Student: The target is the DNA base-flipping protein from Escherichia coli.

Target sequence: MLVSCAMRLHSGVFPDYAEKLPQEEKMEKEDSFPQRVWQIVAAIPEGYVTTYGDVAKLAGSPRAARQVGGVLKRLPEGSTLPWHRVVNRHGTISLTGPDLQRQRQALLAEGVMVSGSGQIDLQRYRWNY

Starting minibinder sequence: QQERERRIREVRRELREVKALIRKIHRALRSGKAEDPEKAREMLKKAIRAHVSLIKELMKLQQ

Folding the sequences together gives this model.
């Protein structure tokens, strides 16, 4: 596995799959749900947040907000995905104790105001994709 | 093995670099200072795809 890829860029080939095939063949030509979640979260700009429900909707599974949380919880150590920009539907950090403070500090560092209890003004900071 | 651990360290470094690139592109687009915004958006999409690919590889390496 010595092939290093500085950017791992793909060719711009456009496979013709307009009538998406059923079942298993879609998985071969489409991103999995976790991969769609990762793409959406990677796209959240610094200084903004979104909700687990928004991510689920953008990923094509609008009722899967809890599953989004599971995907983000299973991220490997050392990933740089900005999961800290995802909060619950009330604009609140769902974690407690030291984990709440870590997410809060990460958001504060990006210019997102977060109360001591983990509350964020979604009207002000919600990502406008 | 030792090569696996070396590759994990390399992937983590590449993840940090891709994150920094995404941050730069977002800032350029938000500030209106991008010379070619269409090309910047194309680069952003490619950087996001690279980010996803690196996470996928990291998950395999840590299994």

Tutor: All structures and outcomes here are computed rather than measured, with each prediction judged at the binding interface.

Student: The first candidate changes the binder's Leu15 to Ala and Lys56 to Leu. What happens?

Tutor: Leu15, in helix 1, rests against target Thr80 and hydrogen bonds to it through the backbone. Lys56, in helix 2, only grazes target Gln35 and Trp38. With both substitutions, predicted affinity is much higher, and this becomes the best design so far. Ala15 still meets Thr80, Leu56 lies against Trp38, and the binder shifts. A smaller residue may let helix 1 settle against the target loop, and leucine may suit the aromatic ring, but this candidate cannot separate the two effects.

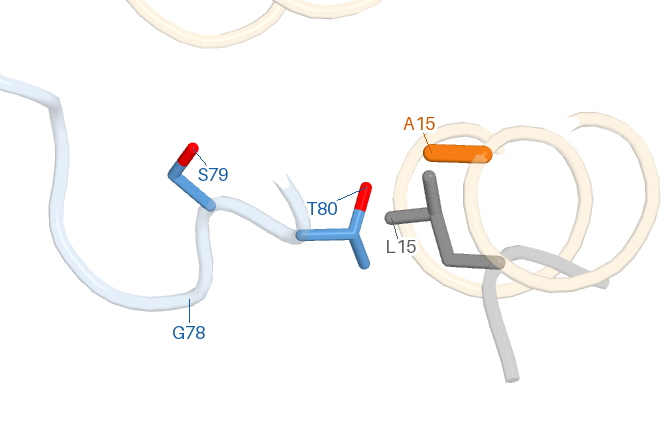
Leu15 to Ala near target Gly78, Ser79 and Thr80, with the old side chain gray, the new one orange and target residues blue. In every panel, a dashed line is a polar contact in that particular model; the description keeps to bonds found in a majority of the models.

Student: With those carried forward, what about Ala50 to Arg?

Tutor: Ala50, in helix 2, has no consistent partner on the target. The substitution is disfavored by the calculation, so alanine stays. Arg50 forms a salt bridge with target Glu24, but the binder moves, and its Arg12 and Ala15 lose contacts with target Glu77, Gly78 and Thr80. The new charge pair probably fails to repay those losses.

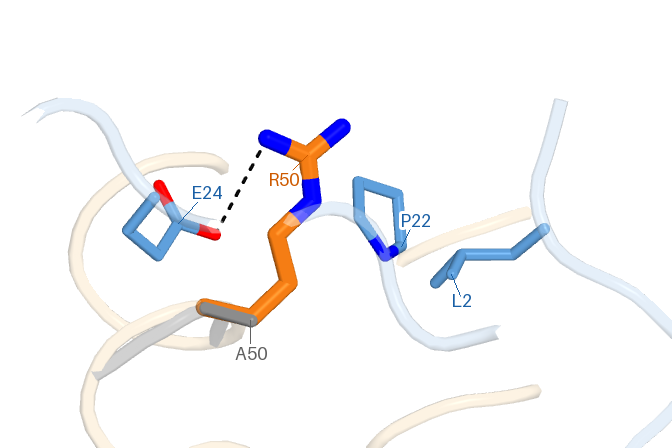
Ala50 to Arg near target Leu2, Pro22 and Glu24, with the old binder overlaid on the new pose.

Student: How does Leu58 to Met fare?

Tutor: Leu58, in helix 2, sits against target Pro76. Predicted affinity is about the same, and leucine is retained. Methionine reaches the same proline, so either nonpolar side chain seems adequate. Elsewhere, the binder gains contacts with target Tyr17 while its Arg12 lets go of target Glu77 and Gly78.

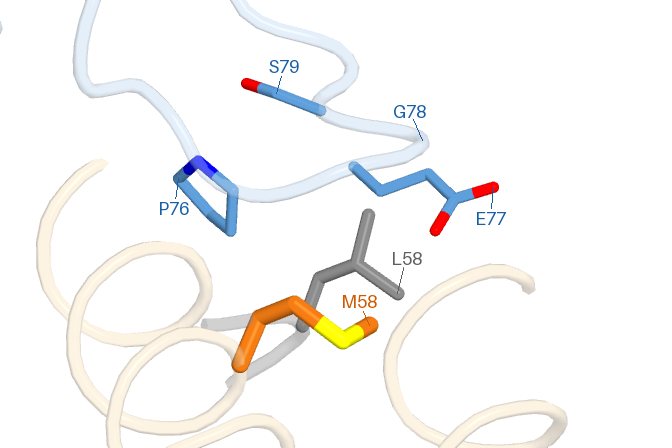
Leu58 to Met beside target Pro76, Glu77, Gly78 and Ser79.

Student: And His51 to Leu?

Tutor: His51, in helix 2, hydrogen bonds to target Thr80 and presses against both Thr80 and Leu81. The substitution is predicted to stabilize the complex greatly, and it joins the best design so far. Leu51 makes only faint contact with target Ala42, Ser79, Thr80 and Leu81. As the binder repositions, its Ala15 backbone hydrogen bonds to Thr80, and its Arg12 and Val52 gain packing with target Glu77 and Gln35, respectively. Leucine's own contacts do not explain the gain. Perhaps removing a polar ring from largely nonpolar surroundings lets the helices seat better.

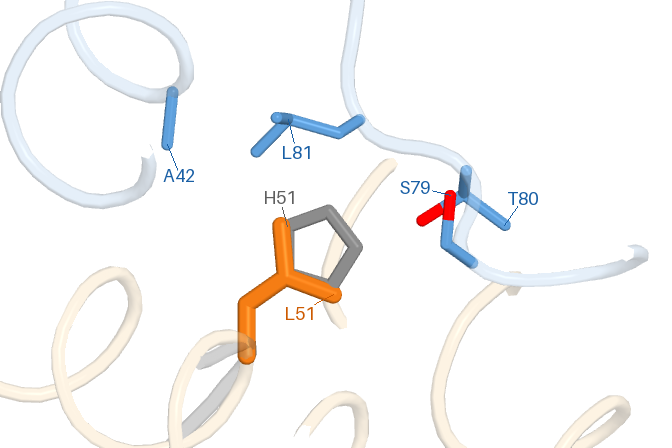
His51 to Leu among target Ala42, Ser79, Thr80 and Leu81, with the old binder overlaid on the new pose.

Student: What does Met59 to Val do to that design?

Tutor: Met59, in helix 2, spans target Trp38 and Pro76. Predicted affinity is far lower, so methionine remains. The calculation cannot place this binder reliably, which leaves no new contacts to interpret. Valine may be too short to reach both partners, and its branching near the backbone suits a helix less well.

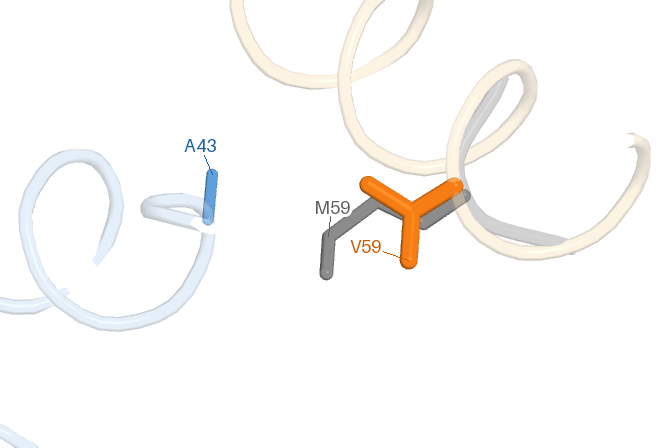
Met59 to Val with target Ala43, the old binder superimposed on the new pose.

Student: What about Val52 to Leu?

Tutor: Val52, in helix 2, nestles against Gln35, Trp38 and Gln39 on a target helix. Leucine is strongly disfavored by the calculation and is not kept. No dependable arrangement of the complex emerges. Both residues are nonpolar, so the likely problem is shape: the site may lack room for a longer side chain.

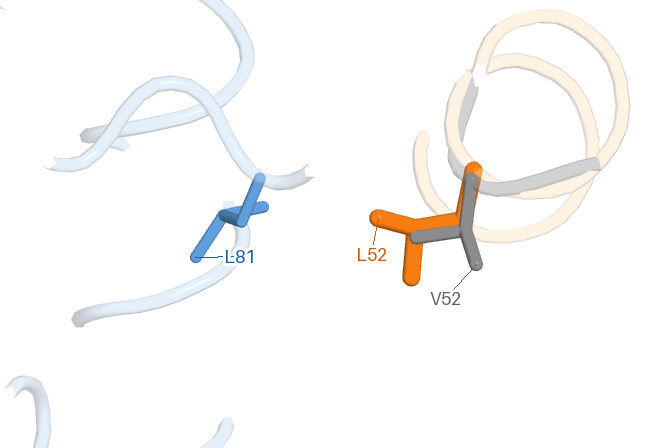
Val52 to Leu with target Leu81, the old binder superimposed on the new pose.

Student: Suppose the substitution is Leu44 to Phe?

Tutor: Leu44, in helix 2, makes no lasting contact with the target. The change is predicted to destabilize the complex severely and is dropped. The binder's position becomes uncertain, and interface contacts do not explain why. One possibility is that the bulky ring disturbs how the binder's own helices fit together.

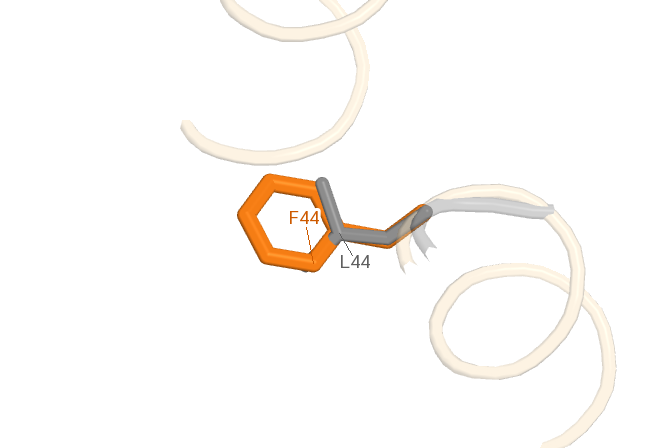
Leu44 to Phe, with the old binder overlaid on the new pose and no target residue near enough to draw.

Student: How about Ile55 to Leu?

Tutor: Ile55, in helix 2, is surrounded by target Trp38, Leu75, Pro76, Ser79 and Leu81. With leucine, predicted affinity is much lower, so isoleucine stays. Leu55 keeps these partners except Ser79, but the binder shifts. Although its Glu14 gains contacts, its Ala15 loses the hydrogen bond to target Thr80, and its Arg27 loses a salt bridge with target Glu46. The two side chains are the same size, which suggests that the position of the branch determines the fit.

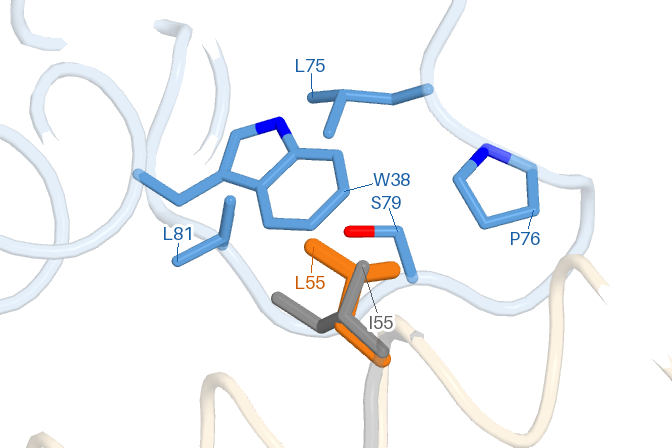
Ile55 to Leu among target Trp38, Leu75, Pro76, Ser79 and Leu81, with the old binder overlaid on the new pose.

Student: What comes of His26 to Ile together with Arg30 to Ile?

Tutor: Both lie in helix 1. His26 hydrogen bonds to the backbone of target Ala43 and leans on that residue and Pro45. Arg30 hydrogen bonds to the backbone of target Glu46 and touches target Tyr48. The pair is heavily disfavored by the calculation, and neither is adopted. There is no trustworthy model of this complex. Isoleucine side chains cannot supply those hydrogen bonds, a plausible cause, though neither substitution can be blamed individually.

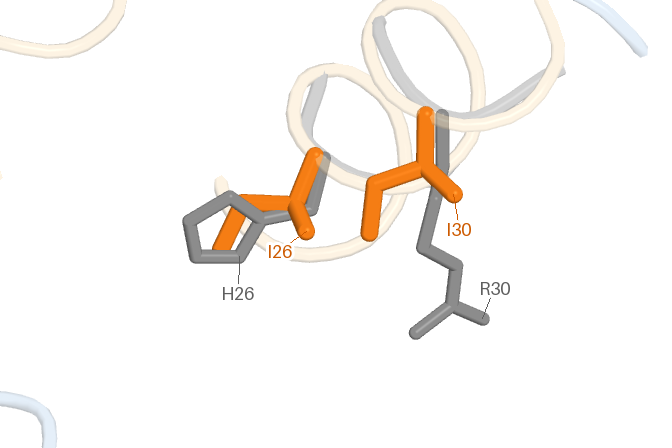
His26 to Ile and Arg30 to Ile, with the old binder overlaid on the new pose and no target residue near enough to draw.

Student: And Glu17 to Phe with Lys46 to Ile?

Tutor: Binder Glu17, in helix 1, has no regular target contact, while Lys46, in helix 2, just brushes target Glu24. Together the substitutions are predicted to destabilize the complex greatly, so both are set aside. The binder finds no convincing placement. Trading two charges for greasy groups might upset its surface or fold, but the contacts offer no clear explanation.

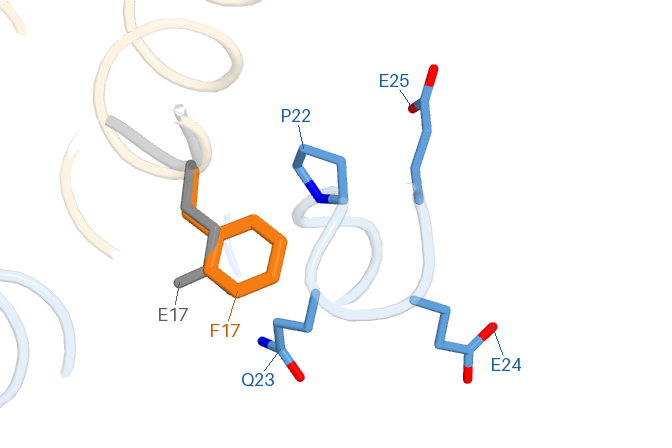
Glu17 to Phe near target Pro22, Gln23, Glu24 and Glu25, with the old binder overlaid on the new pose.

Student: What happens with Arg27 to His?

Tutor: Arg27, in helix 1, forms a salt bridge with target Glu46. The calculation shows no real preference, and arginine stays. His27 hardly reaches Glu46, and binder Arg23 and Arg49 lose their salt bridges too. New packing against target Leu21 and Pro22 may compensate.

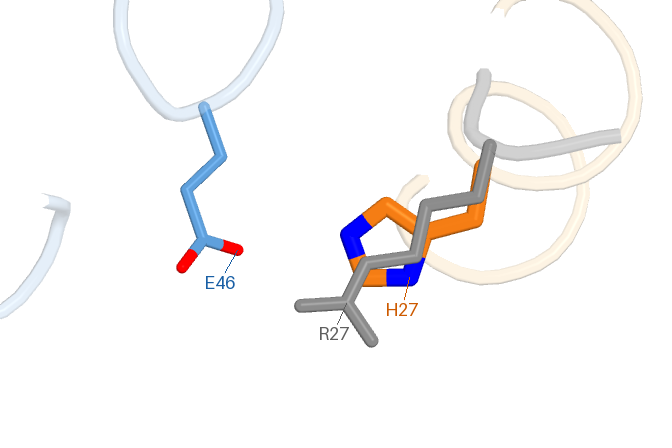
Arg27 to His beside target Glu46.

Student: What about Ala50 to Gln?

Tutor: In the best design so far, Ala50 now touches target Leu21. Predicted affinity is far lower with glutamine, and alanine is retained. The modelled placement is too uncertain to read. Since arginine also fares worse here, this position may need a small side chain.

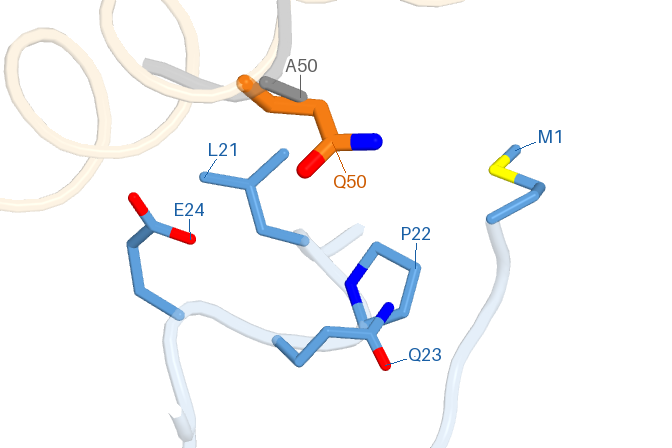
Ala50 to Gln near target Met1, Leu21, Pro22, Gln23 and Glu24.

Student: How does Glu17 to Gly compare?

Tutor: Binder Glu17 still lacks a steady partner. Predicted affinity is essentially unchanged, so the substitution is not carried forward. Glycine has no partner either. The shifted binder picks up contacts with target Asp16, Tyr17 and Leu21, while its Gln62 loses a hydrogen bond to target Glu77. The glutamate side chain at position 17 seems to contribute little.

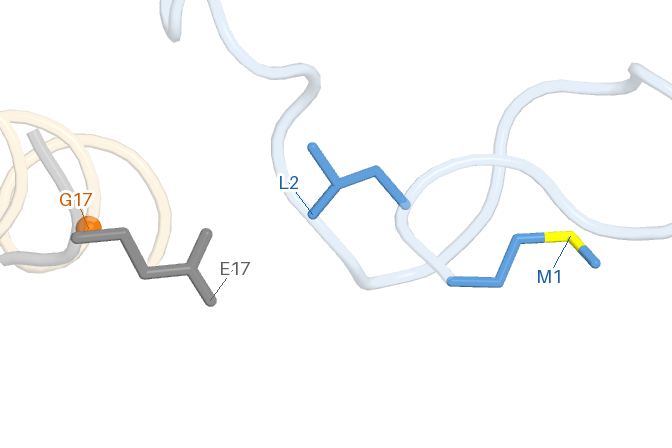
Glu17 to Gly with target Met1 and Leu2.

Student: What about Val18 to Ile with His26 to Arg?

Tutor: Val18, in helix 1, has no persistent target contact, whereas His26 fits against target Ala43 and Pro45 and hydrogen bonds to the Ala43 backbone. This candidate is strongly disfavored by the calculation and discarded, with no reliable bound structure. Both candidates that replace His26 fare badly, hinting that its compact, hydrogen-bonding ring matters, but each carries a second substitution.

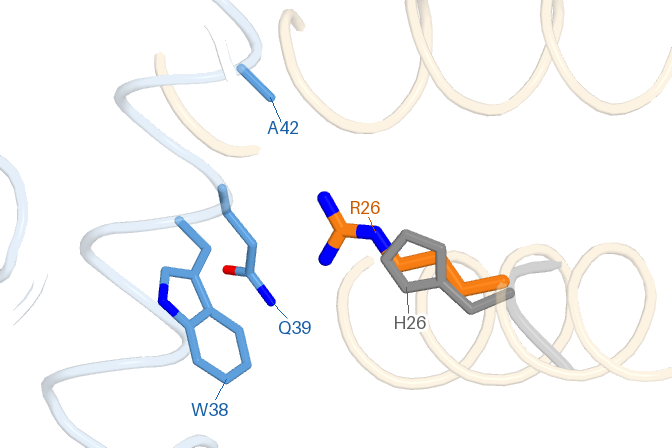
His26 to Arg near target Trp38, Gln39 and Ala42, with the old binder overlaid on the new pose.

Student: And Leu56 to Lys, restoring the starting residue?

Tutor: Leu56 lies against target Gln35 and Trp38. The reversal is predicted neither to stabilize nor to destabilize the complex appreciably, and leucine stays. Lys56 only skims target Met27, Gln35 and Trp38, while helix 1 gains contacts with target Tyr17 and Leu21. This suggests that Leu15 to Ala supplies most of the first candidate's gain, although the design now also contains Leu51.

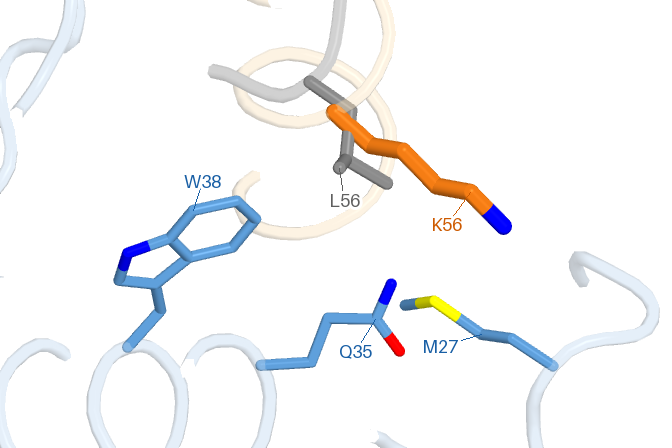
Leu56 to Lys beside target Met27, Gln35 and Trp38.

Student: What does Lys19 to Thr do?

Tutor: Lys19, in helix 1, rests on target Thr80. With threonine, predicted affinity is higher, making this the best design so far. Thr19 keeps the contact with target Thr80 and adds a hydrogen bond to it as the binder adjusts. A short side chain with a hydroxyl probably matches this nearby polar partner better than a long, flexible, charged one.

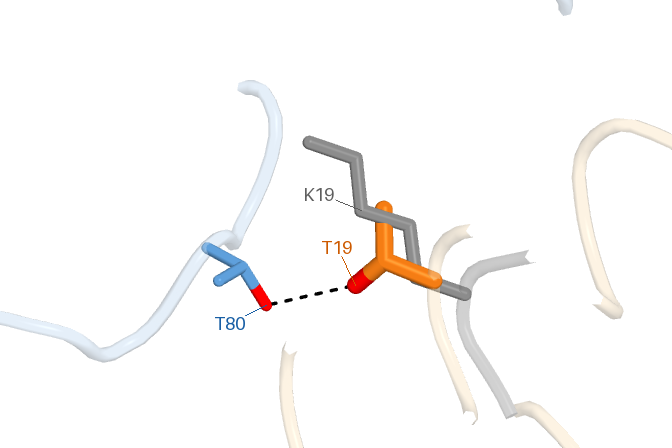
Lys19 to Thr beside target Thr80.

Student: Which design is best overall?

Tutor: The one combining Leu15 to Ala, Lys19 to Thr, His51 to Leu and Lys56 to Leu, whose predicted affinity is far higher than the starting design's.

Final sequence: QQERERRIREVRREAREVTALIRKIHRALRSGKAEDPEKAREMLKKAIRALVSLILELMKLQQ

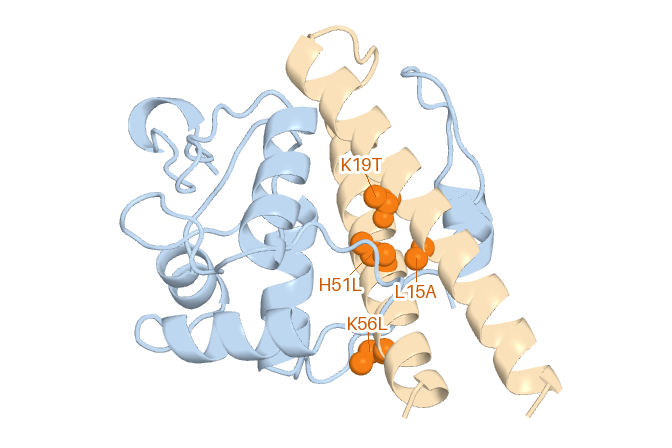
The whole final complex, with the target pale blue, the binder pale orange and side chains that differ from the start as orange spheres.

Student: What does this target want from a binder?

Tutor: The predictions favor a closely fitted nonpolar face on helix 2, with Val52, Ile55 and Met59 around target Trp38 and the neighboring loop, and leucine rather than histidine at 51. Binder positions 56 and 58 are more tolerant. On helix 1, the predictions favor small Ala15 and hydrogen-bonding Thr19 beside target Thr80, with binder Arg12, His26 and Arg30 bonding to the target's backbone. They argue against enlarging binder Ala50 or Leu44, suggest caution in replacing His26, and disfavor even the conservative substitutions tried at 52, 55 and 59.